# An antibody Fv against a Streptomyces PadR family regulator

A loop tryptophan was the landmark of this site on the target, a PadR family transcriptional regulator from Streptomyces. Both the heavy chain (HC) and the light chain (LC) of the starting antibody gathered around it.

Target: MTLPTITVLDVLANSAGENIHGLEICSRAHLGTGTVYPMLSRLEKAGLVSARWEDDQTWQEAANEEWRPRRRYYEITGAGKVALTESQQKPKFRARTAQAEDV

Starting Fv: VH: EVQLVQSGAEVKKPGESLKISCKGSGYKFTDYLIGWVRQMPGKGLEWMGDINSSDTKATYSEKFKVQVTISADKSISTAYLQWSSLKASDTAMYYCARVEYDYFRDKLALVQYWGQGTLVTVSS VL: DIVMTQTPLSLSVTPGQPASISCRSSQSLVDSDGDINLHWYLQKPGQSPQLLIYKASNRKSGVPDRFSGSGSGTDFTLKISRVEAEDVGVYYCSQTDEYPVTFGQGTKVEIK

Here is the predicted structure of the unmutated complex.
């Protein structure tokens, strides 16, 4: 798992209970939209995040003031939390290539 | 209030360089694209290109791709349009505009707010 | 590039009378979700363009209800039910369905 992916999952883990959308993830992760949006799609397909659309009434009220695209909100899943925890633990097994690091 | 304030009018000679600016205020600059539009004297509107303020990646209309450089400095909420060597045919009004981008459809969705324009005159 | 064709290119209207502007695109502007990616702008004399109608038929906040947009597919119409002096300028249709953004030639509306 790449560092940008770990960063996005960490943002989502620290946003539990919030309605967090893609631009907000970009801002908090300090990553561009060209990186974050394709990643969110892959993470959703992999079951590491879940997503839902902003409800129609909320969007219509906002769009009447100033039009914007409907938002998609993201949440980290249980599988995503497991993957994040494993990636944040320094992989001691990598330090154990069988020859030098077993000792 | 959303505002786009452009740099002032320019009078230049062919071969000179130029960089004009567009400062956004009243909104989160990194949430939107800034587009650039040319209007030649007595003519209509032409999309030149745009820049994603969050990652500073520019996209160009094919016609303008090698003619101009679009850049941004998000720390001061400012986008730029730049020529390395002006031609008389670059004489025009140049507008910046704030662009809503639809990331799921991967397209510009709406152009809502425009700067006041920068008149560039290139003559010998 | 999507070609946008406006008719007429010039329109002289008696104050208080209706005006109608046509816009035709070289391909459908309806995307897979049913959105119509056609917009209308007014450029008043000496001013920058301003958005009037977005997504074919939606008035931007603050735009008078005498302005209405209609159409789908490739054929679109902007109507002004009663033209006023402040409506003078050049009207542009524009599409955001396919990059780059393209504009119609403009329709100059004058009071006679």
């Amino acid at each position: 798992m790449t560092l940008p992916t770990i960063t996005v999952l960490d943002v989502l883990a620290n946003s539990a209970g919030e309605n967090i959308h893609g631009l907000e993830i970009c801002s908090r992760a300090h990553l561009g939209t060209g990186t974050v949006y394709p990643m969110l799609s892959r993470l959703e397909k992999a079951g590491l995040v879940s997503a839902r659309w902003e409800d129609d009434q909320t969007w219509q009220e906002a769009a009447n003031e100033e039009w914007r695209p409907r938002r998609r909100y993201y949440e980290i899943t249980g599988a995503g939390k497991v993957a994040l925890t494993e990636s944040q633990q320094k992989p001691k097994f990598r330090a154990r290539t069988a020859q030098a690091e077993d000792v | 209030e959303v505002q786009l304030v452009q740099s002032g009018a320019e009078v230049k000679k062919p071969g000179e360089s130029l960089k004009i600016s567009c400062k956004g205020s009243g909104y989160k600059f990194t949430d939107y694209l800034i587009g650039w539009v040319r209007q030649m004297p007595g003519k209509g509107l032409e999309w030149m290109g745009d820049i994603n303020s969050s990652d500073t990646k520019a996209t160009y209309s094919e016609k303008f791709k090698v003619q101009v450089t679009i850049s941004a400095d998000k720390s001061i909420s400012t986008a730029y349009l730049q020529w390395s060597s002006l031609k008389a045919s670059d004489t025009a009004m140049y507008y910046c505009a704030r662009v809503e981008y639809d990331y799921f459809r991967d397209k510009l969705a709406l152009v809502q707010y425009w700067g006041q324009g920068t008149l560039v005159t290139v003559s010998s | 590039d999507i070609v946008m064709t406006q008719t007429p290119l010039s329109l002289s209207v008696t104050p208080g009378q209706p005006a109608s502007i046509s816009c035709r695109s070289s391909q459908s502007l309806v995307d897979s979700d049913g959105d119509i990616n056609l917009h209308w702008y007014l450029q008043k004399p000496g001013q920058s363009p301003q958005l009037l109608i977005y997504k074919a038929s939606n008035r931007k906040s603050g735009v008078p209800d005498r302005f209405s947009g209609s159409g789908s597919g490739t054929d679109f119409t902007l109507k002004i039910s009663r033209v006023e002096a402040e409506d003078v300028g050049v009207y542009y249709c524009s599409q955001t369905d396919e990059y780059p953004v393209t504009f119609g030639q403009g329709t100059k509306v004058e009071i006679k």

All structures and binding effects were computed with a model rather than measured. Numbering is sequential along each chain; antibody residues carry HC or LC, and unprefixed residues are the target's.

That tryptophan, W67, lay in a loop with E66 and P69. The site also included strand residues W53, R72 and Y74, and helical residues L23, S27, T33 and Y37. Each design was compared with the parent sequence, meaning the best one so far.

## CDR-H3, the strands and the W67 loop

The first design paired HC F104Y with LC I36L. The phenylalanine rested against W53 and R72, while the isoleucine made no lasting target contact. Predicted affinity rose, and both mutations entered the parent sequence. The tyrosine kept the same partners, the leucine stayed off the target, and HC S54 gained hydrogen bonds to T33. A hydroxyl may suit the polar surroundings of R72, but neither mutation was tested alone.

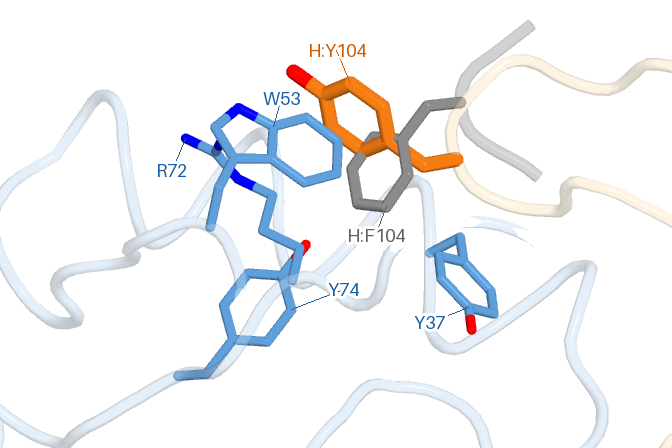
HC F104Y, with the old side chain gray, the new one orange, and target residues Y37, W53, R72 and Y74 blue. Throughout, dashed lines are the polar contacts of just the one model drawn; the text counts only contacts that most of the models share.

HC Y104W enlarged the ring lying against W53 and R72, and HC Q112Y replaced a glutamine hydrogen-bonded to the W67 backbone. This design came out behind in the prediction. The tryptophan kept both neighbours and HC E100 reached R68 and P69, but HC Y112 leaned on E66 instead. Losing the backbone bond may have outweighed the added packing.

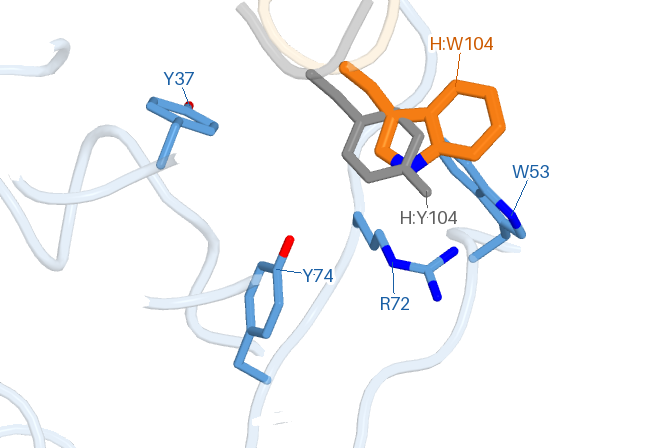
HC Y104W beside Y37, W53, R72 and Y74.

Next, HC Y104W was combined with HC R98Y, at an arginine that formed a salt bridge with E66. Predicted affinity fell sharply. The tryptophan again met W53 and R72, whereas HC Y98 found no stable partner. The missing charge pair was a likely cause, though the tryptophan may have contributed.

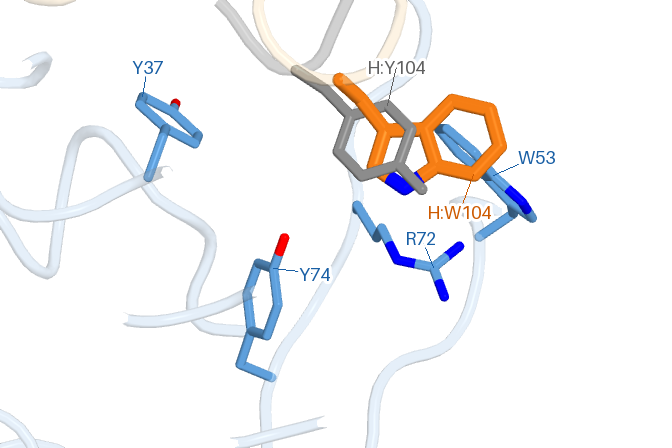
HC Y104W shown with Y37, W53, R72 and Y74.

HC Y101E and HC R105Y changed residues that only grazed P69 and W53, respectively. The pair was predicted to bind far more weakly. The antibody could not be placed reliably, so no contacts explained the result. Both mutations made CDR-H3 more negative and might have disturbed its shape.

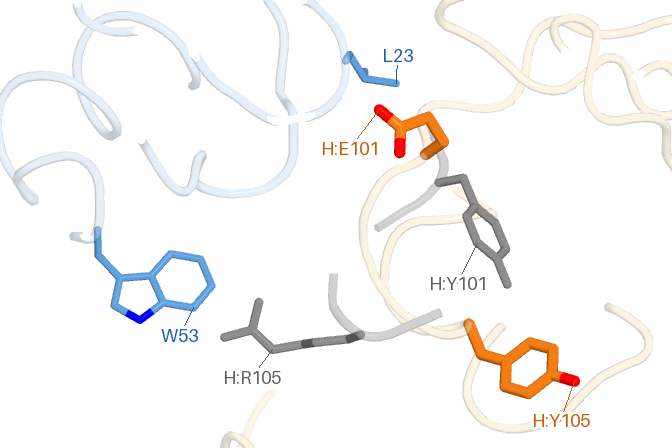
HC Y101E and HC R105Y overlaid on the parent's pose, with L23 and W53.

HC Q112R altered only the glutamine that bonded to the W67 backbone. Predicted affinity decreased steeply. The arginine lay against E66 without forming a salt bridge. Like tyrosine before it, it gave up the backbone hydrogen bond, suggesting that a well-placed amide mattered more here than complementary charge.

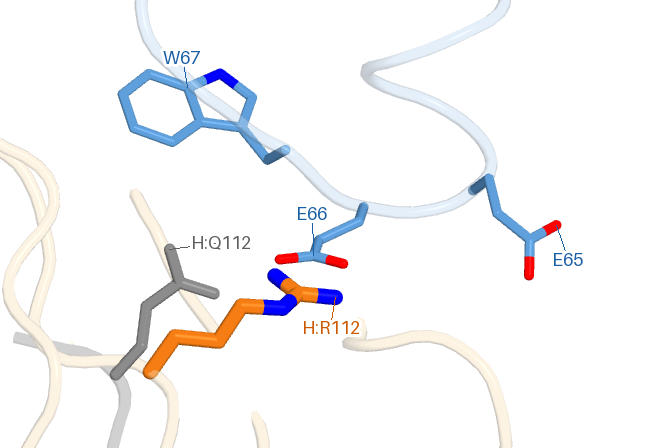
HC Q112R near E65, E66 and W67.

HC Y104E put an acid in place of the ring against W53 and R72. It came out ahead in the prediction and became the parent sequence. The glutamate retained those partners, added packing with Y37 and Y74, and hydrogen-bonded to Y74. That bond probably helped, perhaps along with the nearby positive charge of R72.

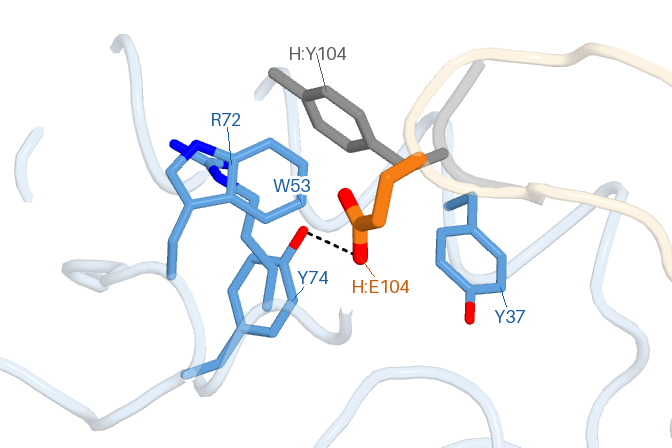
HC Y104E among Y37, W53, R72 and Y74.

HC R105K exchanged an arginine, by then resting on W53, for another base. Predicted affinity fell. The lysine made no persistent contact, and HC E104 lost its packing with Y37 and Y74. Arginine's flat guanidinium likely suited the indole face and steadied the neighbouring residue.

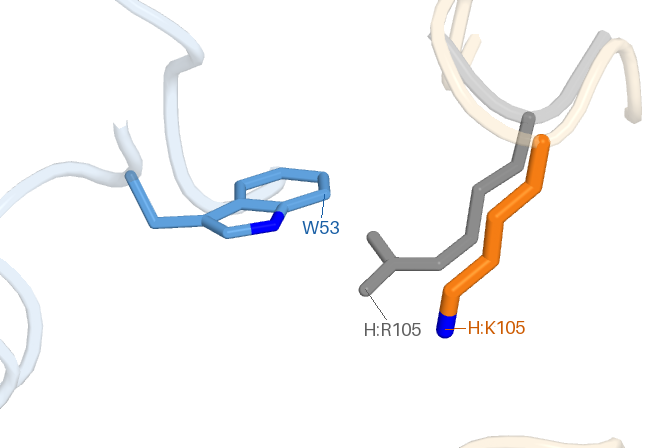
HC R105K next to W53.

HC E104D shortened the acid bonded to Y74, while LC Y54E replaced a framework tyrosine lying against W67. The prediction put this design far behind. The aspartate kept the bond but no longer packed against Y37 or Y74; LC E54 still touched W67 and bonded to its backbone. The HC R98 salt bridge disappeared, as did the contacts of HC E100 with W67 and HC Y103 with L23. Shorter reach, extra negative charge near E66, or both could have been responsible.

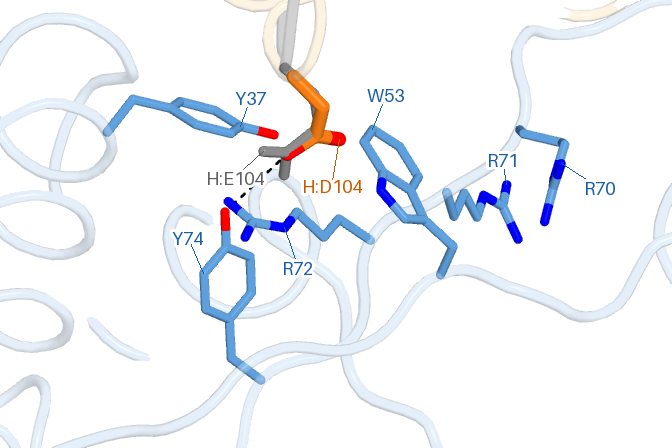
HC E104D with Y37, W53, R72 and Y74.

## The helical face

HC Y103F removed the hydroxyl from a ring touching L23, T33 and Y37, and HC E104Y replaced the glutamate bonded to Y74. The design was predicted to bind more tightly, and both mutations were carried forward. HC F103 kept its partners, while HC Y104 contacted just W53 and R72. Only HC Y103F distinguished this sequence from the first design, which it also surpassed, so a purely hydrophobic ring apparently suited the patch around L23.

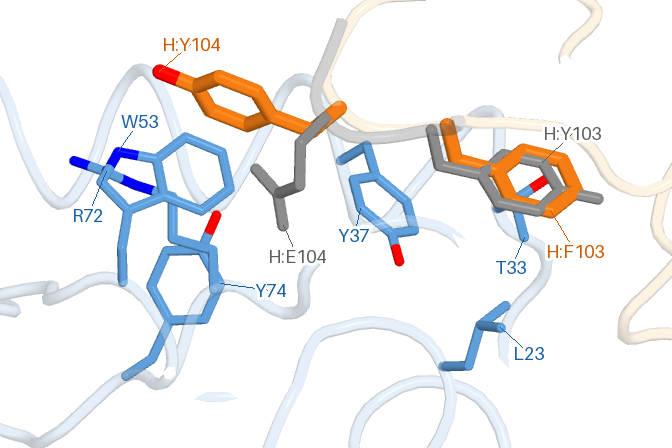
HC Y103F and HC E104Y with L23, T33, Y37, W53, R72 and Y74.

In CDR-H2, HC N52L replaced an asparagine hydrogen-bonded to T33. A large decrease in predicted affinity followed. The leucine settled against L23 and C26 in a shifted pose, HC K28 traded S27 for E24, and HC S54 lost its bond to the T33 backbone. The asparagine had probably helped fix the antibody's orientation through a bond that leucine's side chain cannot make.

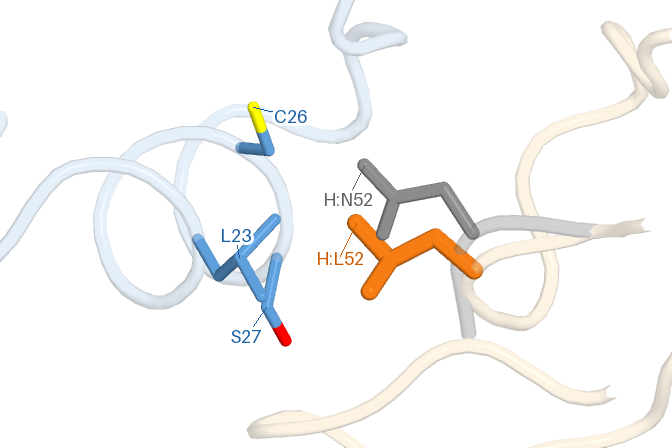
HC N52L near L23, C26 and S27, with the parent overlaid on the variant's pose.

## Around P69, L23 and E66

HC D102V changed an aspartate resting on P69, and LC S61K a serine that just brushed E65. Together they came out far behind in the prediction. Valine still met P69 and lysine formed a salt bridge with E65, but the antibody moved, breaking the bonds from HC K28 to S27 and HC N52 to T33. The new charge pair seemingly could not compensate.

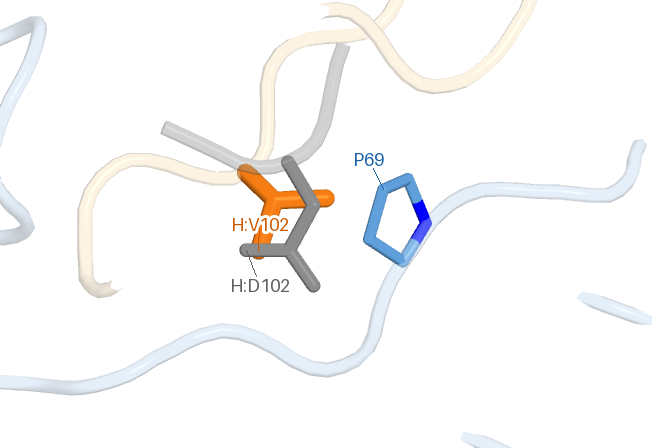
HC D102V beside P69.

HC F103N substituted a small amide for the ring spanning L23, T33 and Y37. Predicted affinity fell a long way. Asparagine reached T33 and Y37 but not L23, consistent with this patch preferring a large nonpolar surface.

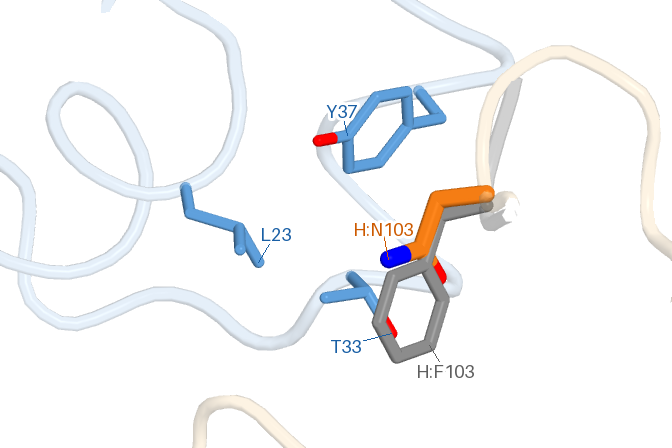
HC F103N with L23, T33 and Y37.

HC D102F and LC Y54M changed residues lying against P69 and W67, respectively. This combination was predicted to bind more weakly. Both contacts survived and the phenylalanine also reached W53, but HC Q112 lost its bond to the W67 backbone, which may have accounted for the decline.

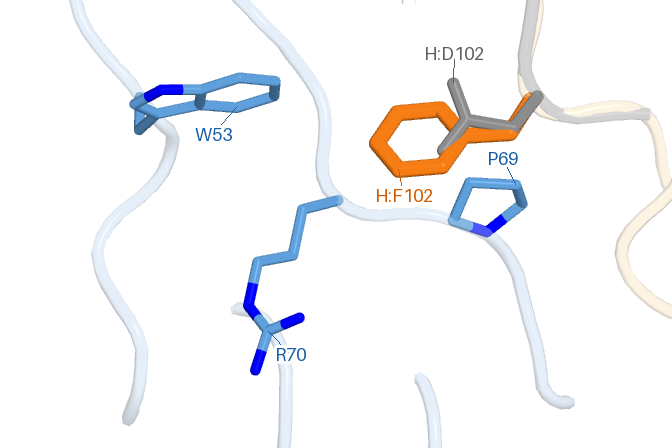
HC D102F near W53, P69 and R70.

HC A58P, at a position without a stable target contact, accompanied HC Y104F, at the ring against W53 and R72. Predicted affinity decreased. Neither position changed partners, yet the pose shifted and HC N52 let go of T33. Proline may have distorted CDR-H2, or the missing hydroxyl may have mattered.

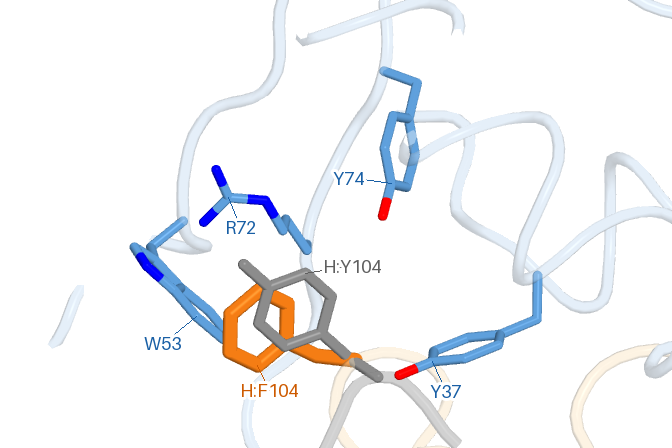
HC Y104F among Y37, W53, R72 and Y74.

HC Y101L replaced a tyrosine that skimmed P69, and HC Y113H one that packed against and hydrogen-bonded to E66. The result was much weaker predicted binding. Histidine preserved both interactions and leucine touched L23, but among other rearrangements HC D31 left L23 and HC S54 released T33. HC Y101 might have supported the loop's shape, although it was never mutated alone.

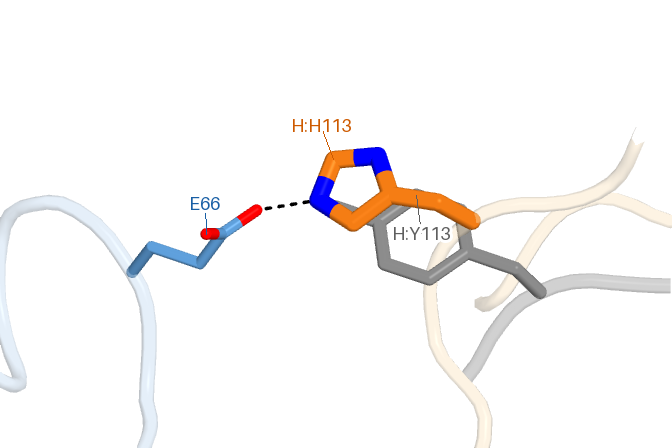
HC Y113H next to E66.

## The whole interface

The best design was the ninth, which differed from the start by HC Y103F, HC F104Y and LC I36L. It came out far ahead of the start in the prediction, with a confidently modelled interface.

Final Fv: VH: EVQLVQSGAEVKKPGESLKISCKGSGYKFTDYLIGWVRQMPGKGLEWMGDINSSDTKATYSEKFKVQVTISADKSISTAYLQWSSLKASDTAMYYCARVEYDFYRDKLALVQYWGQGTLVTVSS VL: DIVMTQTPLSLSVTPGQPASISCRSSQSLVDSDGDLNLHWYLQKPGQSPQLLIYKASNRKSGVPDRFSGSGSGTDFTLKISRVEAEDVGVYYCSQTDEYPVTFGQGTKVEIK

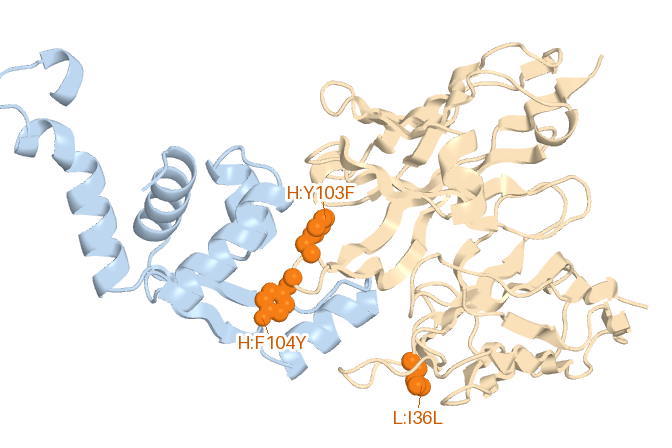
The final complex, target pale blue and antibody pale orange, with side chains that differ from the start as orange spheres.

The predictions favored a nonpolar aromatic at HC 103 against L23, T33 and Y37, with small hydrogen-bonding residues at HC 52 and HC 54 holding T33. At HC 104 they favored a polar-tipped side chain long enough to lie along W53 and R72. Glutamate beat tyrosine in the direct comparison but was never combined with HC F103. At HC 105, arginine was preferred to lysine against W53.

At the target's loop, the favored designs surrounded W67 with HC E100, HC A109, HC L110, LC Y54 and LC K55, bonded its backbone through HC Q112, and held E66 with HC R98 and HC Y113. The predictions argued against trading those polar anchors for bulk, shrinking HC 103 to a polar residue, or adding peripheral contacts at the expense of the pose.